# Nanobody variants against a glutaredoxin domain-containing protein

The target is a glutaredoxin domain-containing protein from Methanomicrobia, possibly a single domain of it. Its binding site spans a helix and the adjoining loop.

Target sequence: MEIIVYTTKICPNCKKVKEFLAAEGREYEEVDITTAEALTELRMNGVFTLITPVVQIGSDFLTHNDLFTGDDLRKEAIKEMIEKNEAGKEQGI

Starting nanobody sequence: EVQLVESGGGLVQPGGSLRLSCAASGFDFDKTIMSWVRQAPGKGLEWVATIGPYGDETDYVDSVKGRFTISRDNAKKSLYLQMNSLRAEDTAVYYCARYDQERKRTDMRGQGTLVTVSS

On the helix, target Arg43 forms a salt bridge with binder Asp59, target Thr40 and Arg43 meet binder Trp47, and target Met44 lies against binder Thr106 and Met108. In the loop, target Phe48 sits among binder Ile33, Thr50 and Tyr99.

All structures and binding changes here are computational predictions, not observations. Each variant is made from and compared with the reference, the best binder so far. Residues belong to the binder unless assigned to the target.

## 1. Gly52Glu + Tyr99Asn

Gly52 in CDR2 has no persistent target contact, while Tyr99 in CDR3 rests on target Gly46 and Phe48. With these mutations, the nanobody ends up a stronger predicted binder and becomes the reference.

Asn99 keeps the contact with target Phe48, and Trp47 now reaches target Leu39, while Glu52 stays unengaged. A smaller residue at 99 may let the binder settle closer, but neither mutation can be credited alone.

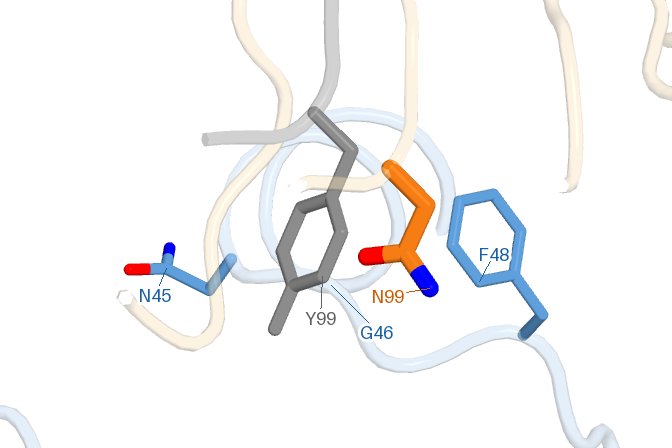
Tyr99Asn is shown near target Asn45, Gly46 and Phe48, with the old side chain gray, the new one orange and target residues blue. Dashes in these pictures mark polar contacts in a single prediction; the text follows the consensus of the predictions, so the two can differ.

## 2. Ile33Leu + Thr106Leu

Ile33 in CDR1 touches target Phe48. Thr106 in CDR3 hydrogen-bonds to the backbone of target Arg43, and meets target Met44 through both packing and a backbone-to-backbone hydrogen bond. If the binder takes on both leucines, its predicted engagement is about the same, and the reference stays.

Leu33 still touches target Phe48. Leu106 trades the hydrogen bond to target Arg43 for packing against target Arg43 and Phe48, so gains and losses may cancel.

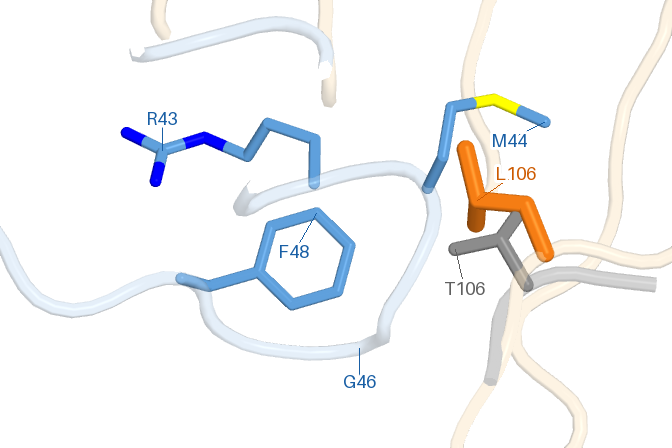
Thr106Leu is shown with target Arg43, Met44, Gly46 and Phe48.

## 3. Asn99Ile + Lys104Leu

Asn99 lies against target Phe48, while Lys104 in CDR3 only grazes target Asn45 and Gly46. The predicted outcome is a large loss of binding.

No reliable bound arrangement emerges, so contacts cannot explain the loss. Branched, nonpolar isoleucine may fit poorly beside the target loop, though Leu104 could also contribute.

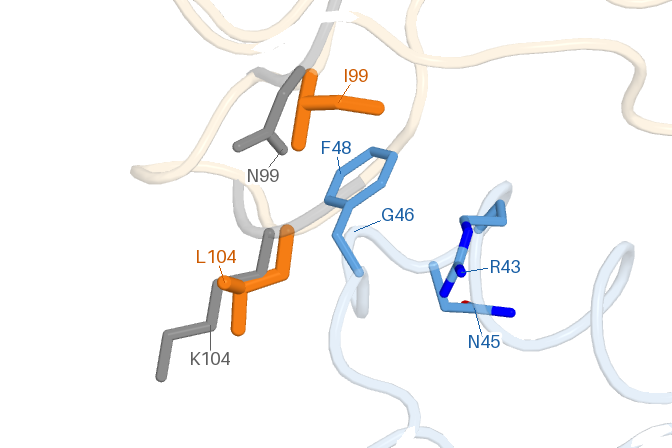
Asn99Ile + Lys104Leu is overlaid on the reference pose near target Arg43, Asn45, Gly46 and Phe48.

## 4. Thr50Ser

Thr50 in CDR2 contacts target Phe48. Compared with the reference, Thr50Ser is predicted to enhance affinity, and it is carried forward.

Ser50 touches the same ring, so the contacts leave the gain unexplained. Threonine's branching close to the backbone may be awkward here.

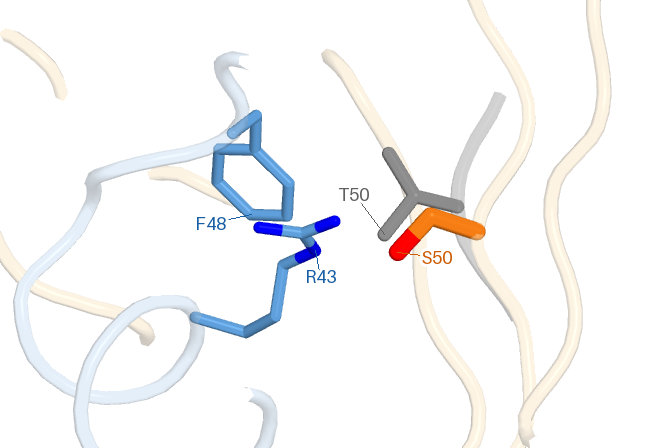
Thr50Ser is shown with target Arg43 and Phe48.

## 5. Asn99Tyr + Met108Trp

Asn99 touches target Phe48, and Met108 in CDR3 touches target Met44. Swapping in the two aromatics gives a weaker predicted binder.

Tyr99 regains target Gly46, while Trp108 and framework Leu45 both meet target Met44. The added contacts may reflect crowding by either large ring.

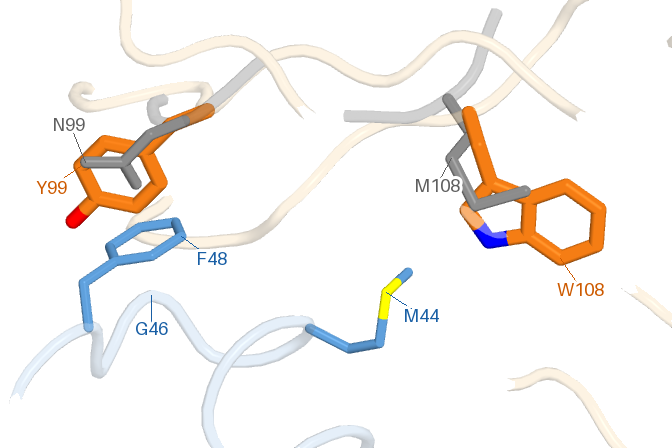
Asn99Tyr + Met108Trp is shown with target Met44, Gly46 and Phe48.

## 6. Ser35Leu + Ser50Phe

Ser35 in CDR1 scarcely reaches target Phe48, while Ser50 lies against it. With both mutations, engagement is expected to be enhanced, and this variant becomes the reference.

Leu35 and Phe50 both pack against target Phe48, and Phe50 also meets target Arg43. Together they probably enclose the target's aromatic ring in a fuller hydrophobic pocket than small, polar serines can provide.

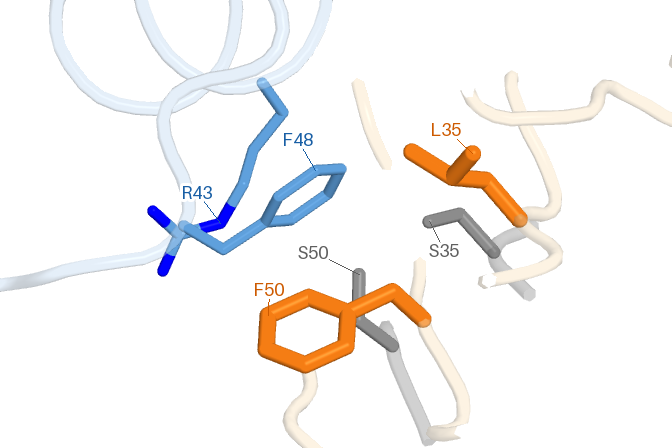
Ser35Leu + Ser50Phe is shown with target Arg43 and Phe48.

## 7. Thr106Ile

Thr106 hydrogen-bonds to the target backbone at Arg43 and Met44. The computed outcome of Thr106Ile is a loss of binding.

Ile106 retains the interactions with target Met44 but loses the bond to target Arg43. Isoleucine is branched like threonine, so the missing hydroxyl or the added bulk is the likely cause.

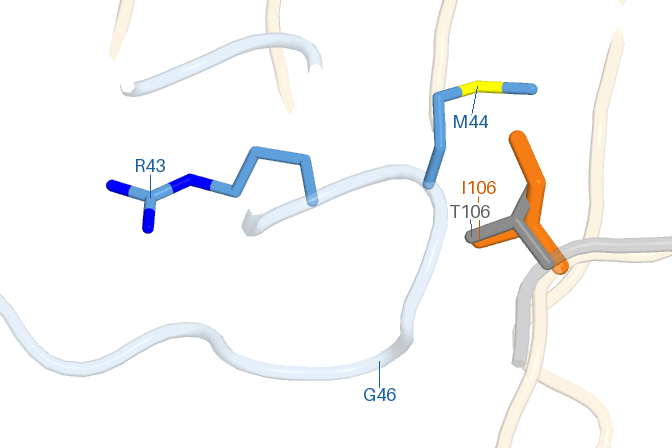
Thr106Ile is shown with target Arg43, Met44 and Gly46.

## 8. Asn99Arg

Asn99 rests on target Phe48. Relative to the reference, Asn99Arg is predicted to reduce affinity sharply.

Arg99 touches target Gly46 and Phe48 and hydrogen-bonds to that glycine's backbone. The cost of accommodating a long, charged side chain presumably outweighs the new bond.

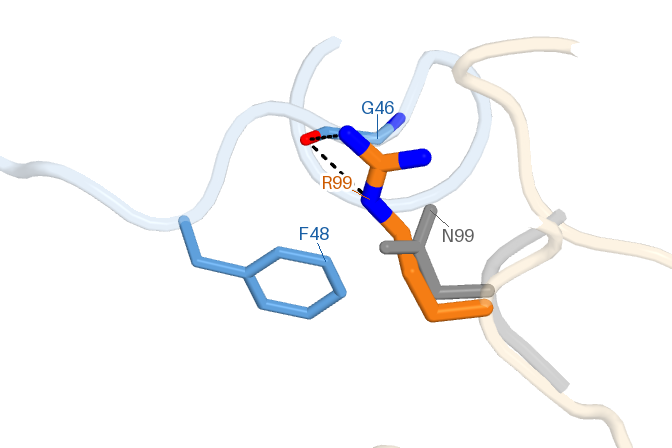
Asn99Arg is shown with target Gly46 and Phe48.

## 9. Thr106Leu + Met108Tyr

Both original residues contact target Met44, and Thr106 also bonds to the backbone of target Arg43. With these replacements, the nanobody ends up a much weaker predicted binder.

Both new side chains touch target Met44, which gains Leu45 as a partner but loses framework Val37. The bond to target Arg43 disappears. Disturbed packing around the methionine may compound that loss.

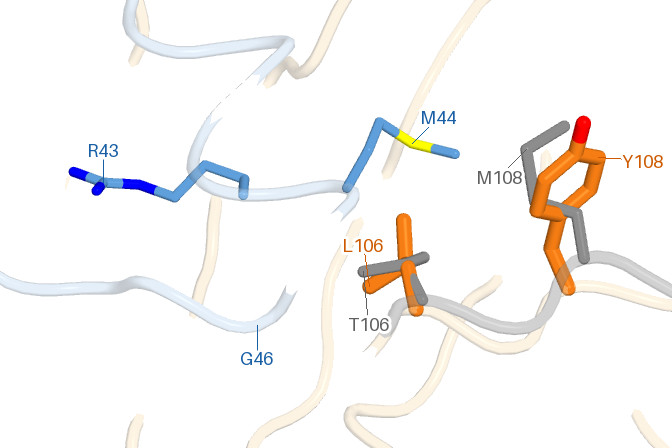
Thr106Leu + Met108Tyr is shown with target Arg43, Met44 and Gly46.

## 10. Met108Val

Met108 lies against target Met44. If the binder takes on valine here, predicted engagement is preserved, and the reference is unchanged.

Val108 only brushes target Met44, and Val37 loses its contact with that residue. Close packing from these positions therefore appears dispensable.

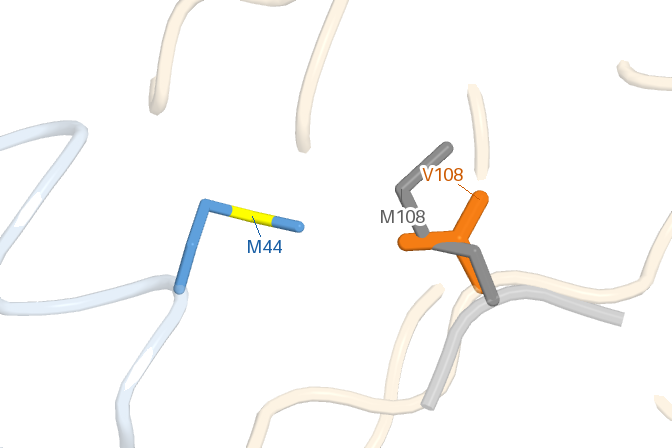
Met108Val is shown with target Met44.

## 11. Leu35Ser + Thr106Leu

Leu35 contacts target Phe48, while Thr106 holds target Arg43 and Met44. The modelled outcome is a large loss of binding.

Ser35 hardly reaches target Phe48. Leu106 touches target Arg43, Met44 and Phe48 but lacks threonine's side-chain hydrogen bond. Its packing apparently cannot offset both that loss and a less filled pocket.

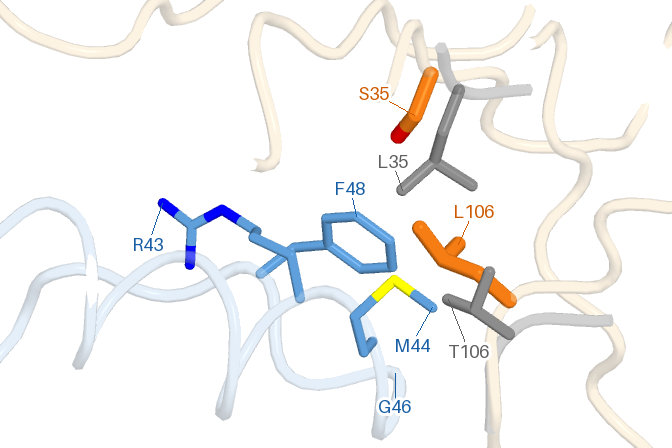
Leu35Ser + Thr106Leu is shown with target Arg43, Met44, Gly46 and Phe48.

## 12. Thr106Leu

Thr106, which bonds to the backbone of target Arg43 and Met44, now changes to leucine alone. The mutation is predicted to reduce affinity.

The bond to target Arg43 is lost, as is the contact between Val37 and target Met44. The milder decline than in variant 11 suggests that Leu35 matters. Unlike in the neutral variant 2, Leu106 does not pack against target Phe48, which may leave the lost bond uncompensated.

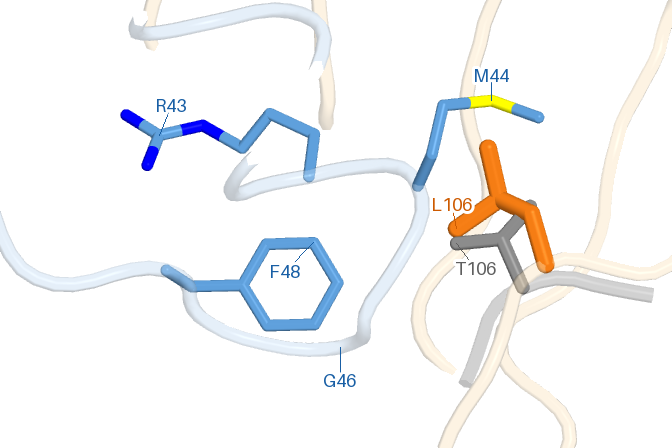
Thr106Leu is shown with target Arg43, Met44, Gly46 and Phe48.

## 13. Phe50Trp + Arg105Tyr

Phe50 lies against target Arg43 and Phe48, while Arg105 in CDR3 skims target Met44, Asn45 and Gly46. Swapping in this pair yields a weaker predicted binder.

Both new residues keep the same partners, so the contacts offer no explanation. Tryptophan may be too large for the pocket, but its effect is not isolated.

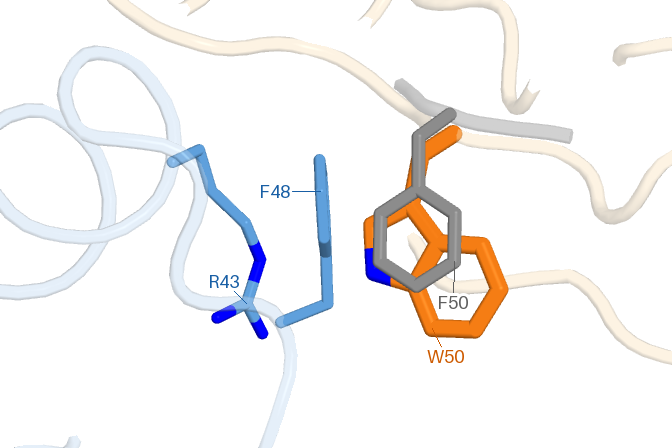
Phe50Trp is shown with target Arg43 and Phe48.

## 14. Thr106Trp

Thr106 sits against the target backbone at Arg43 and Met44. With tryptophan here, engagement is expected to be severely impaired.

The binder cannot be placed reliably on the target. A plausible reason is that the bulky indole has no room so near the helix.

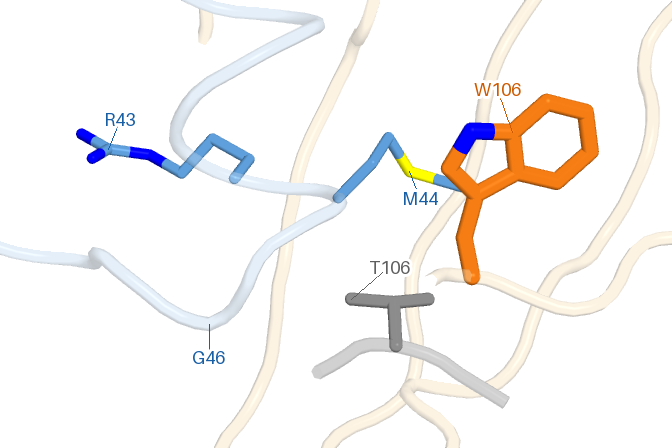
Thr106Trp is shown with target Arg43, Met44 and Gly46.

## 15. Thr106Met

Thr106 combines packing against target Met44 with hydrogen bonds to the target backbone. The predicted outcome of Thr106Met is a loss of binding.

Met106 keeps its hold on target Met44, but Val37 and Met108 lose theirs, and the bond to target Arg43 is gone. Even a flexible side chain of this length seems to displace neighboring contacts.

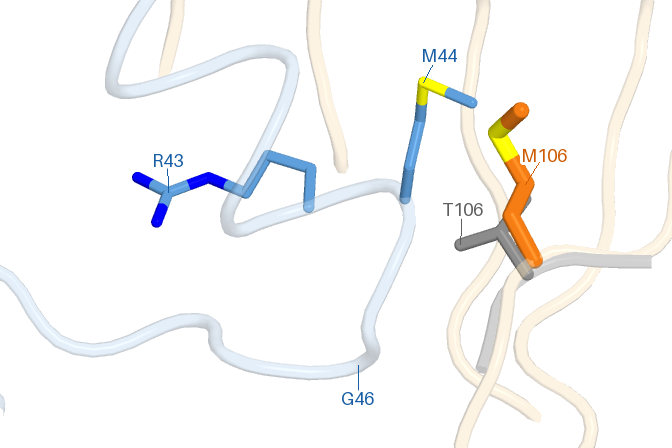
Thr106Met is shown with target Arg43, Met44 and Gly46.

## 16. Phe50Leu + Thr106Tyr

Phe50 contacts target Arg43 and Phe48, and Thr106 contacts target Arg43 and Met44. Against the reference, the pair is predicted to reduce affinity greatly.

The bound geometry is uncertain. The resemblance to variant 14 suggests that a large ring at 106 is poorly tolerated, although Leu50 may share responsibility.

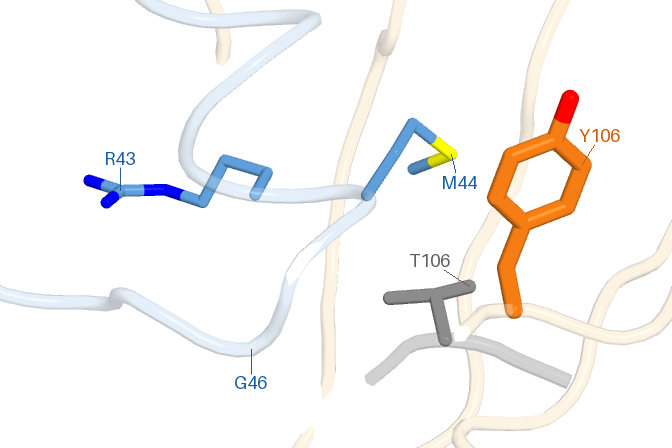
Thr106Tyr is shown with target Arg43, Met44 and Gly46.

## 17. Lys104His

Lys104 makes only glancing contact with target Asn45 and Gly46. With histidine swapped in, the nanobody is predicted to bind much like the reference, which is retained.

His104 is equally peripheral, suggesting that this position contributes little directly.

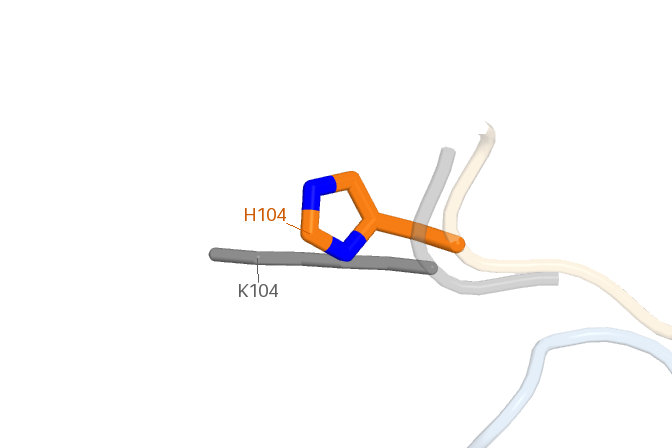
Lys104His is shown with no target residue close enough to be drawn.

## 18. Leu35Glu + Phe50Glu

Leu35 and Phe50 both contact target Phe48, and Phe50 also touches target Arg43. If the binder takes on both glutamates, predicted engagement is greatly impaired.

No dependable complex is obtained. Burying two negative charges beside a nonpolar ring is probably costly, even with target Arg43 nearby.

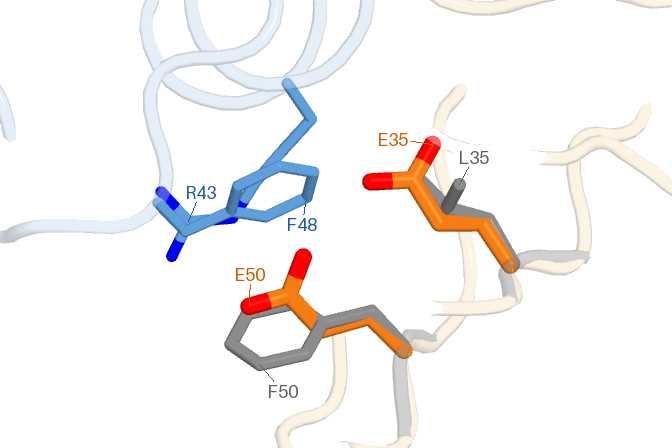
Leu35Glu + Phe50Glu is overlaid on the reference pose near target Arg43 and Phe48.

## 19. Phe50Trp + Thr106Gln

Phe50 rests on target Arg43 and Phe48, while Thr106 bonds to the backbone of target Arg43 and Met44. The computed outcome is a large loss of binding.

Gln106 preserves threonine's hydrogen bonds, but Trp50 does not pack against target Arg43, and Met108 loses target Met44. Hydrogen bonding thus appears insufficient when larger side chains alter the fit, though the two effects cannot be separated.

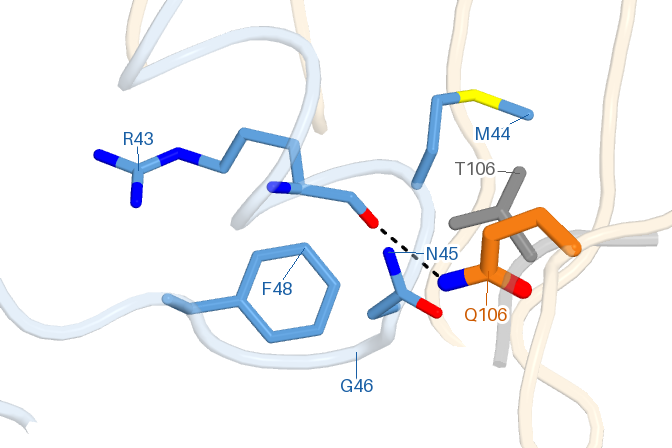
Thr106Gln is shown with target Arg43, Met44, Asn45, Gly46 and Phe48.

## Final design and target preferences

Variant 6 is the best design overall, carrying Ser35Leu + Thr50Phe + Gly52Glu + Tyr99Asn relative to the start. It is predicted to bind far better than the starting nanobody, with moderate confidence in the modelled interface.

Final sequence: EVQLVESGGGLVQPGGSLRLSCAASGFDFDKTIMLWVRQAPGKGLEWVAFIEPYGDETDYVDSVKGRFTISRDNAKKSLYLQMNSLRAEDTAVYYCARNDQERKRTDMRGQGTLVTVSS

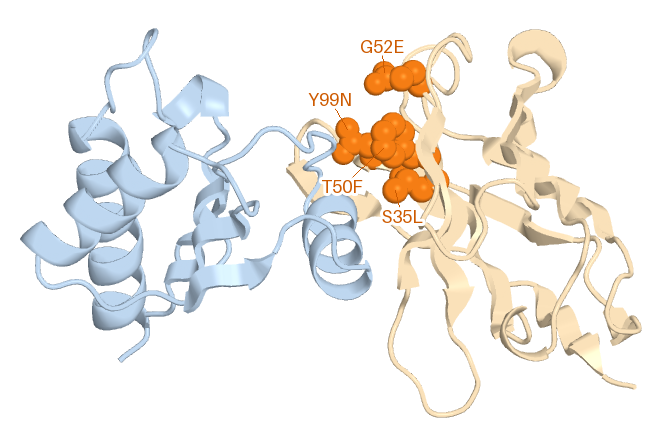
The final complex is shown with the target pale blue, the binder pale orange and side chains that differ from the start as orange spheres.

The predictions favor a hydrophobic pocket around target Phe48, formed by aliphatic Ile33 and Leu35 and aromatic Phe50, with compact, neutral Asn99 alongside. At the helix they favor threonine at 106, which is small and can hydrogen-bond to the target backbone. Val37 and Met108 flank target Met44, although valine also serves at 108. Positions that are never varied complete the interface: Asp59 pairs with target Arg43, Trp47 covers target Leu39, Thr40 and Arg43, and Val61 touches target Ala36.

The predictions disfavor arginine at 99, larger nonpolar residues at 106, a return to serine at 35, and paired negative charges at 35 and 50. Tryptophan at 50 and aromatics at 108 also fare poorly, though only tested alongside other mutations. Overall, they favor filling the space around target Phe48 while avoiding added bulk at binder positions 99, 106 and 108.